# Fitting a three-helix minibinder to lumazine synthase

The target was 6,7-dimethyl-8-ribityllumazine synthase from Planctomycetota, an enzyme of riboflavin biosynthesis.

Target sequence: MLVGSLKPGDHRVAIVAARFNDLIVDHMLSAAREAWAQLGGDPEKLVVARVPGSFELPVAARKLAEAGDAGGGFAAVVCLGCVIRGETDHYDHVVEQTARGIKDVNVQTGVPCVFGVLTCDTLEQALHRAGVKLGNAGRNAVHVAVEMANLMVSIDANAEL

Starting binder, 90 residues: GFEDYSEEEQQLIRDLGGGFKLMLKFIARAYKEGDIKEAKKLAELGLSMQLDFISEVEKEDFSAAFFKLMNFKRKAIKKFFNKLIEKLSQ

Structure prediction before any mutation:
Amino acid sequence: MLVGSLKPGDHRVAIVAARFNDLIVDHMLSAAREAWAQLGGDPEKLVVARVPGSFELPVAARKLAEAGDAGGGFAAVVCLGCVIRGETDHYDHVVEQTARGIKDVNVQTGVPCVFGVLTCDTLEQALHRAGVKLGNAGRNAVHVAVEMANLMVSIDANAEL
Amino acid sequence: GFEDYSEEEQQLIRDLGGGFKLMLKFIARAYKEGDIKEAKKLAELGLSMQLDFISEVEKEDFSAAFFKLMNFKRKAIKKFFNKLIEKLSQ
Repeated sequence: MLVGSLKPGDHRVAIVAARFNDLIVDHMLSAAREAWAQLGGDPEKLVVARVPGSFELPVAARKLAEAGDAGGGFAAVVCLGCVIRGETDHYDHVVEQTARGIKDVNVQTGVPCVFGVLTCDTLEQALHRAGVKLGNAGRNAVHVAVEMANLMVSIDANAEL
Repeated sequence: GFEDYSEEEQQLIRDLGGGFKLMLKFIARAYKEGDIKEAKKLAELGLSMQLDFISEVEKEDFSAAFFKLMNFKRKAIKKFFNKLIEKLSQ
């Protein structure tokens, strides 16, 4: 059975965090950084990029996922954002296109790209999911990123047979 | 302020979790922007959400010691938010 561990090891991980709904997204980002540190991750290997809103997450995530060079690429990318219904007439469009764009990064690059975007009907729901009641999506996204990064390594190692 | 509480109460308030601090940030932003009505509304929401959270956690442990701890947390939370709401009403 191939299972990814929660040990960051030498992995580089990127976080792309939207500025829209900044109090919520910044709270998730702070929790994501804390989770990385708690897992034993090297702070120099966690790179944070900011974008204006959730619609911009896929293009930035794609560029980071493809950034393989002599310094090593990213083993995973975490996308953090928050979209609350009623704040835009285009809520369903933004949510759907953001989710599809992030999925496309996963499939087209083979680099795990984690959907840490809260899509909520109300501010109260967003507060609950950002860590007031229902856990913390930012922390959970980092855990998924590390597990998937390790799983991809294990799959590659198994395929070398 | 926070210094109005016993050391035990201060520790319990600090341990309420990340959501408490997030609510304070929303309240502070509304206050700094001059929207006192919104700051008060957010403080009332914060109180409700914290009490609901404590009630959900209480369902996971039936011991008398845990029940006393949860009641102490409820008391501290109510004291903090009611004082804040009162100040915002001036």

The site centered on a hydrophobic patch formed by the target's Leu23, Ile24, Leu123 and Leu127, bordered by Asp22, His27, Glu124, His128 and a loop from Gly131 to Leu134. The binder's first helix covered the patch with Leu22 and Phe26, while its second set Leu45, Met49 and Phe53 along the target from Glu124 to Lys133.

All structures here, and all effects on binding, were computed rather than measured.

## 1. Gly18, Gly19 and Leu45

The first variant changed the binder's glycines 18 and 19 to valine and leucine 45 to methionine. Both glycines had grazed the target's His27, Gly19 also brushed Gly131 and Val132, and Leu45 rested on Glu124.

It ranked lower than the start and was dropped. No reliable bound structure emerged, possibly because the valines crowded a close approach to the target.

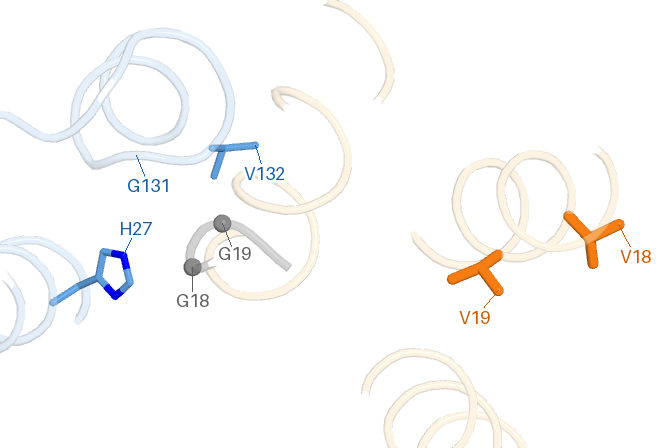
Glycines 18 and 19 to valine, overlaid on the earlier pose, with old residues gray, new ones orange and target His27, Gly131 and Val132 blue. Throughout, dashed lines are the polar contacts of just the one model drawn; the text counts only contacts that most of the models share.

## 2. Met49

In the second helix, methionine 49 was mutated to leucine. The methionine had lain against the target's Glu124, Leu127, His128 and Val132.

Predicted affinity increased greatly, making this the current lead. Leu49 traded Glu124 for Lys133 and kept the other contacts. Farther away, the binder's Gln11 gained hydrogen bonds to target Glu34 and Gln38, and its Arg14 formed a salt bridge with Glu34. The shorter, less flexible leucine may have let the whole binder settle more snugly.

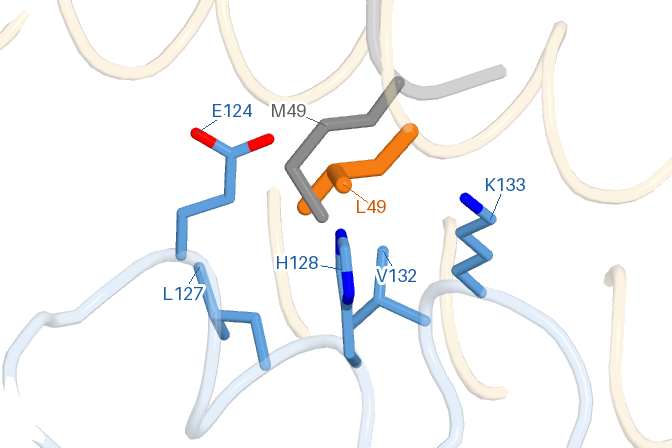
Methionine 49 to leucine, among target Glu124, Leu127, His128, Val132 and Lys133.

## 3. Met23 and Gln50

Next came methionine 23 to phenylalanine and glutamine 50 to valine. Met23 had touched the target's Leu127 and Val132, and Gln50 had hydrogen-bonded to the Val132 backbone.

The pair was predicted to impair binding and was discarded. Phe23 kept only Leu127, Val50 touched Val132 with a side chain unable to hydrogen-bond, and the binder's Gln11 lost its bond to Glu34. Either mutation could have been responsible.

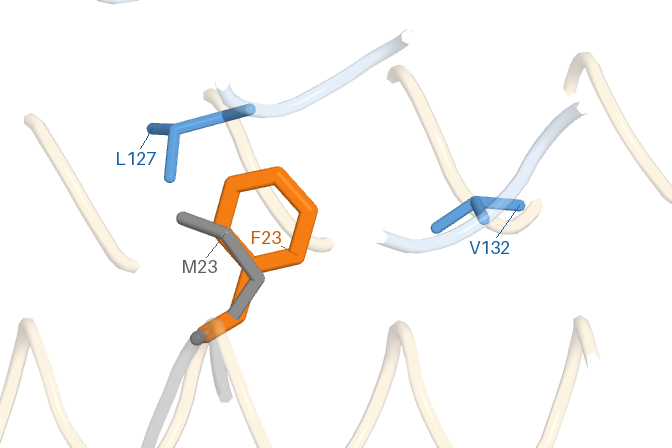
Methionine 23 to phenylalanine, beside target Leu127 and Val132.

## 4. Arg29 and Leu49

This variant combined arginine 29 to serine with leucine 49 to arginine. Arg29 had formed a salt bridge with target Asp22 and leaned on Leu23, while Leu49 sat among Leu127, His128, Val132 and Lys133.

It ranked far below the current lead and could not be placed with confidence. Removing a salt bridge while pushing a charge into a largely nonpolar contact is a plausible explanation.

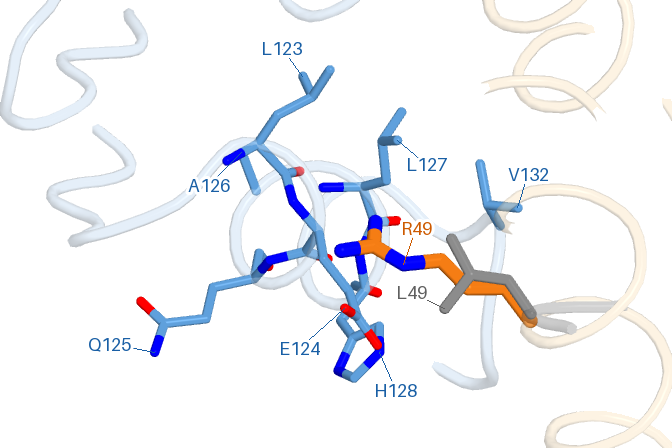
Leucine 49 to arginine, overlaid on the earlier pose near target Glu124, Leu127, His128 and Val132.

## 5. Gln11, Leu22 and Glu56

The mutations were glutamine 11 to arginine, leucine 22 to valine and glutamate 56 to serine. Gln11 had hydrogen-bonded to the target's Glu34, Gln38 and Arg139. Leu22 had contacted Leu23, His27, Leu127 and Val132, and Glu56 had skimmed Lys133 and Leu134.

Together they were predicted to be very harmful, and none was kept. The binding mode was uncertain, but Arg11 might have repelled target Arg139, and valine offered less reach than leucine.

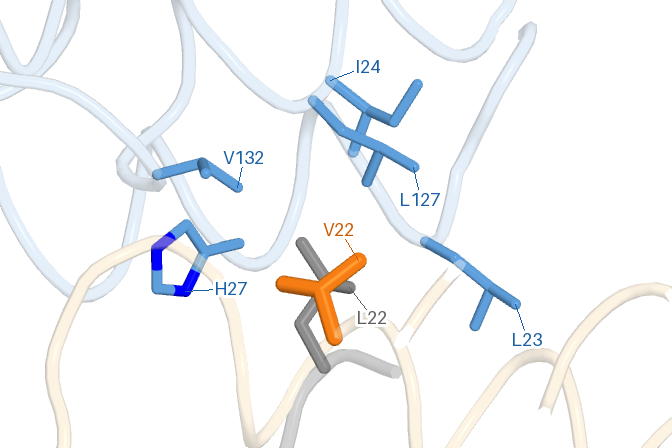
Leucine 22 to valine, with target Leu23, Ile24, His27, Leu127 and Val132.

## 6. Glu7

Glutamate 7, which had no lasting target contact, was changed to proline.

The mutation was predicted to be neutral and was not adopted. Pro7 also stayed clear of the target. Proline usually disrupts helices but is often tolerated near their beginnings, as it apparently was here.

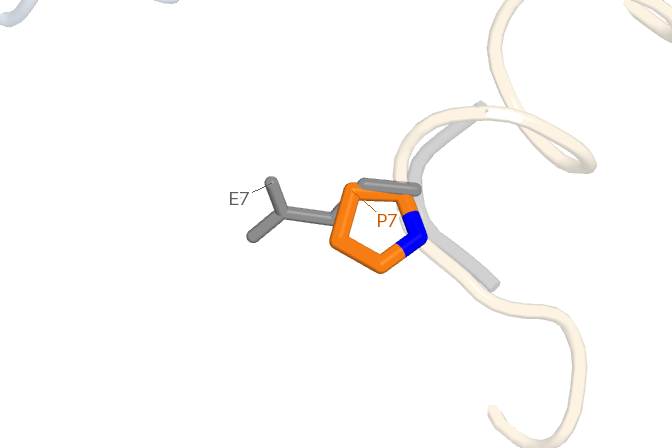
Glutamate 7 to proline, with no target residue near enough to show.

## 7. Phe26, Leu45 and Leu51

Here phenylalanine 26 went to valine, leucine 45 to isoleucine and leucine 51 to threonine. Phe26 had covered the target's Leu23, Ile24, Leu123 and Leu127. Leu45 had touched Glu124 and Leu127, and Leu51 had no regular partner on the target.

The combination was predicted to improve binding and became the current lead. Val26 kept only Leu23, Ile45 kept only Glu124, and Thr51 stayed off the interface. Meanwhile, the binder's Leu42 met target Leu123, and its Gln50 settled against Val132. Less bulk may have let the second helix shift, though the contacts do not clearly explain the gain.

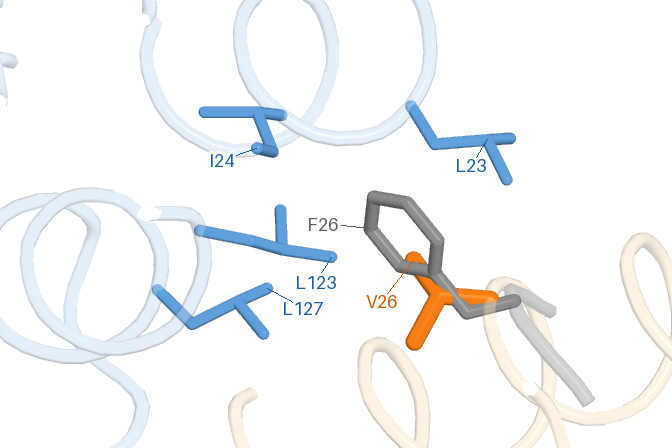
Phenylalanine 26 to valine, facing target Leu23, Ile24, Leu123 and Leu127.

## 8. Leu42 and Leu88

Leucine 42 to threonine was paired with leucine 88 to phenylalanine. Leu42 had rested on target Leu123, whereas Leu88, in the third helix, lay outside the interface.

The variant ranked higher and took over as the current lead. Thr42 only brushed Leu123 and Phe88 made no sustained target contact, so the contacts leave this result unexplained.

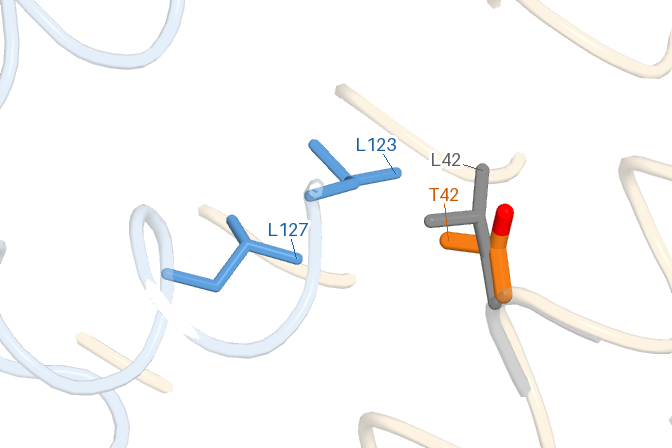
Leucine 42 to threonine, near target Leu123 and Leu127.

## 9. Gly19, Leu49 and Phe67

This variant took glycine 19 to serine, leucine 49 to methionine and phenylalanine 67 to lysine. Gly19 had grazed the target's His27, Gly131 and Val132. Leu49 by now touched Glu124 as well as its earlier partners, and Phe67 sat off the interface in the third helix.

Predicted affinity decreased sharply, so the current lead stayed. Ser19 pressed on Val132, Met49 missed Lys133, and the binder's Leu22 and Gln50 lost their packing against Val132, although its Glu56 gained Leu134. This fitted the earlier preference for leucine at 49, but the other mutations may also have contributed.

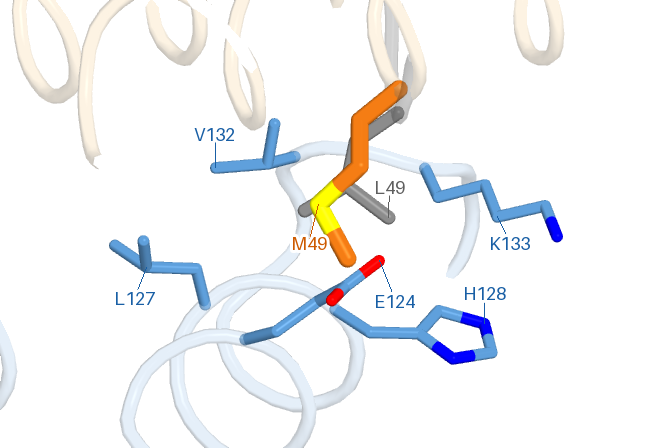
Leucine 49 to methionine, among target Glu124, Leu127, His128, Val132 and Lys133.

## 10. Arg14 and Phe53

Arginine 14 was mutated to histidine and phenylalanine 53 to glutamine. Arg14 had paired with target Glu34, and Phe53 had lain across Lys133 and Leu134.

The changes were predicted to be strongly deleterious and were set aside. His14 hydrogen-bonded to Glu34, but Gln53 let go of the loop. The binder also lost the Gln11 bond to Glu34 and the Leu49 contact with Glu124. The aromatic ring may have provided a nonpolar surface that glutamine could not.

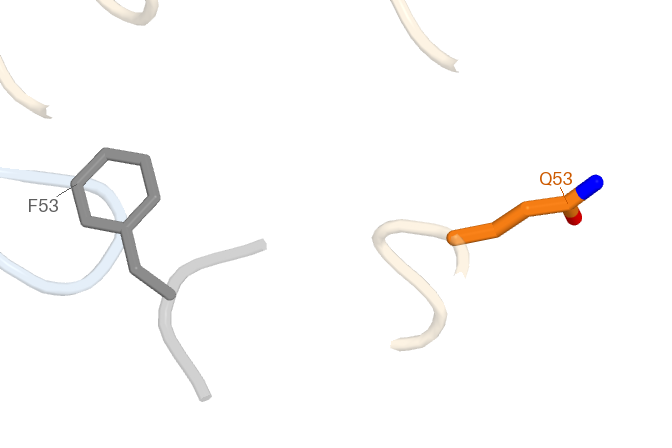
Phenylalanine 53 to glutamine, with the old binder overlaid on the new pose and no target residue near enough to show.

## 11. Asp15, Gly19 and Val57

Aspartate 15 to alanine came with glycine 19 to aspartate and valine 57 to serine. Asp15 had sat near the target's similarly charged Glu34. Gly19 had lightly touched His27, Gly131 and Val132, and Val57 had just reached Leu134.

This variant ranked much lower and was dropped, with no dependable model of the complex. Any relief of repulsion at 15 was perhaps outweighed by forcing a charged side chain into the narrow space at 19.

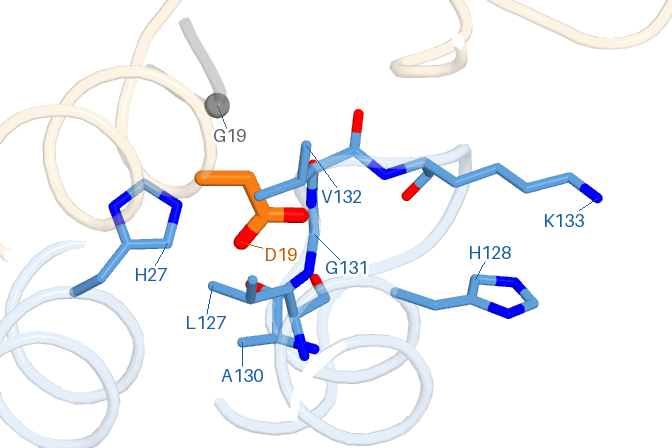
Glycine 19 to aspartate, overlaid on the earlier pose near target His27, Leu127, Gly131 and Val132.

## 12. Arg14

Arginine 14, the salt-bridge partner of target Glu34, was changed to valine on its own.

The swap was predicted to be harmless, though it was not carried forward. Val14 scarcely reached Glu34, so the salt bridge appeared dispensable. That points toward Gln53 as the problem in variant 10, although histidine at 14 was never tested alone.

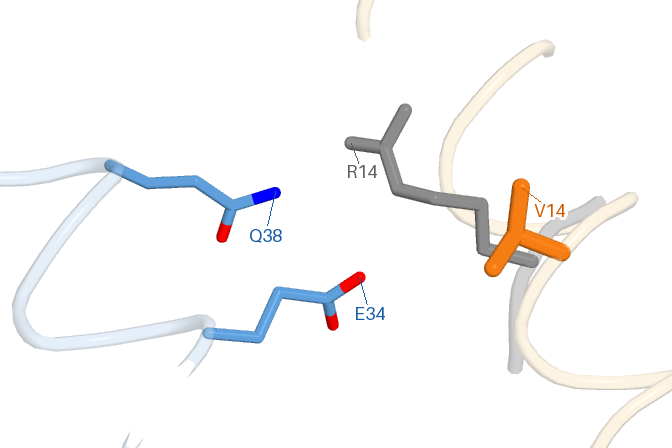
Arginine 14 to valine, beside target Glu34 and Gln38.

## 13. Gln11

Glutamine 11 to tyrosine replaced a side chain that had hydrogen-bonded to the target's Glu34 and Gln38.

It was predicted to impair binding severely, and glutamine stayed. Tyr11 leaned on Arg139 and made neither bond. Across the interface, the binder's Leu49 lost Leu127 and its Gln50 lost the bond to the Val132 backbone, suggesting that the compact amide had helped position the whole binder.

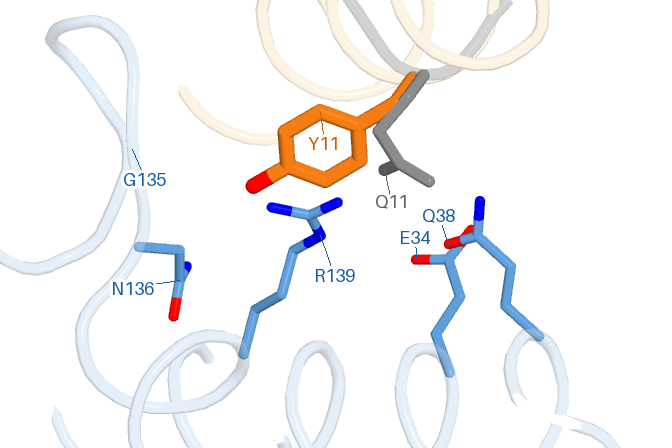
Glutamine 11 to tyrosine, near target Glu34, Gln38 and Arg139.

## 14. Gly18, Leu22 and Leu49

Glycine 18 went to asparagine, leucine 22 to glycine and leucine 49 to serine. Gly18 had brushed target His27. Both leucines had gripped Leu127 and Val132, with Leu22 also reaching Leu23 and His27, and Leu49 reaching Glu124, His128 and Lys133.

A large decrease in predicted affinity left the current lead in place. No convincing bound arrangement was found, plausibly because much of the central hydrophobic surface was gone.

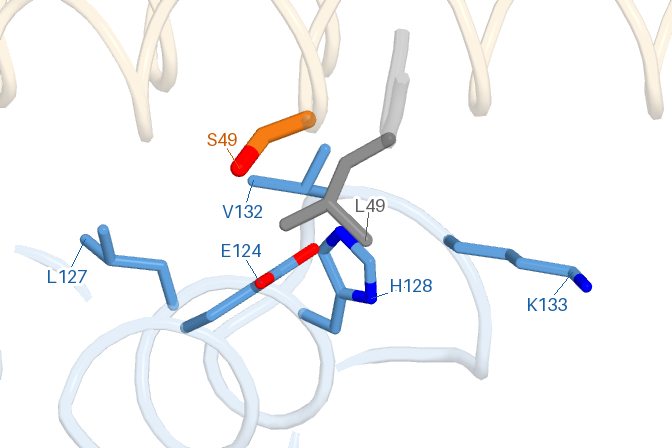
Leucine 49 to serine, among target Glu124, Leu127, His128, Val132 and Lys133.

## 15. Leu22

Leucine 22 to valine was now tried alone. The leucine had spanned the target's Leu23, His27, Leu127 and Val132.

The variant ranked lower and was not kept. Val22 retained only His27 and was probably too short to bridge the hydrophobic residues.

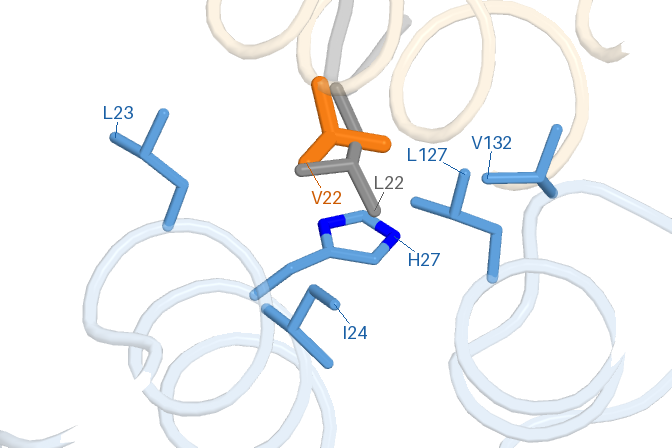
Leucine 22 to valine, facing target Leu23, Ile24, His27, Leu127 and Val132.

## What the target wants from a binder

The best design was variant 8, which ranked far above the start. It carried Leu49 from variant 2, Val26, Ile45 and Thr51 from variant 7, and its own Thr42 and Phe88.

Final sequence: GFEDYSEEEQQLIRDLGGGFKLMLKVIARAYKEGDIKEAKKTAEIGLSLQTDFISEVEKEDFSAAFFKLMNFKRKAIKKFFNKLIEKFSQ

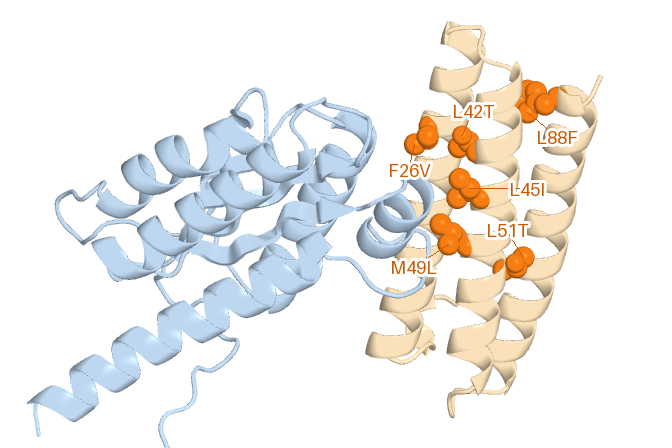
The final complex, with the target pale blue, the binder pale orange and side chains that differ from the start as orange spheres.

The predictions favor leucines at binder positions 22 and 49, gripping the target's Leu127 and Val132, and a glutamine at 11 that hydrogen-bonds to Glu34 and Gln38. Single mutations supported each of these choices.

Less directly, they favor keeping the binder's Met23 on the hydrophobic patch, Gln50 bonded to the loop backbone, aromatic Phe53 against target Lys133 and Leu134, and Arg29 paired with target Asp22. A small hydrophobic residue sufficed at binder position 26, and position 14 did not need its salt bridge.

They argue against shortening Leu22, putting methionine or a polar residue at 49, or placing a bulky ring at 11. The binder's Gly18 and Gly19 also seem best left alone: although neither was tested singly, every variant that added a side chain there ranked lower.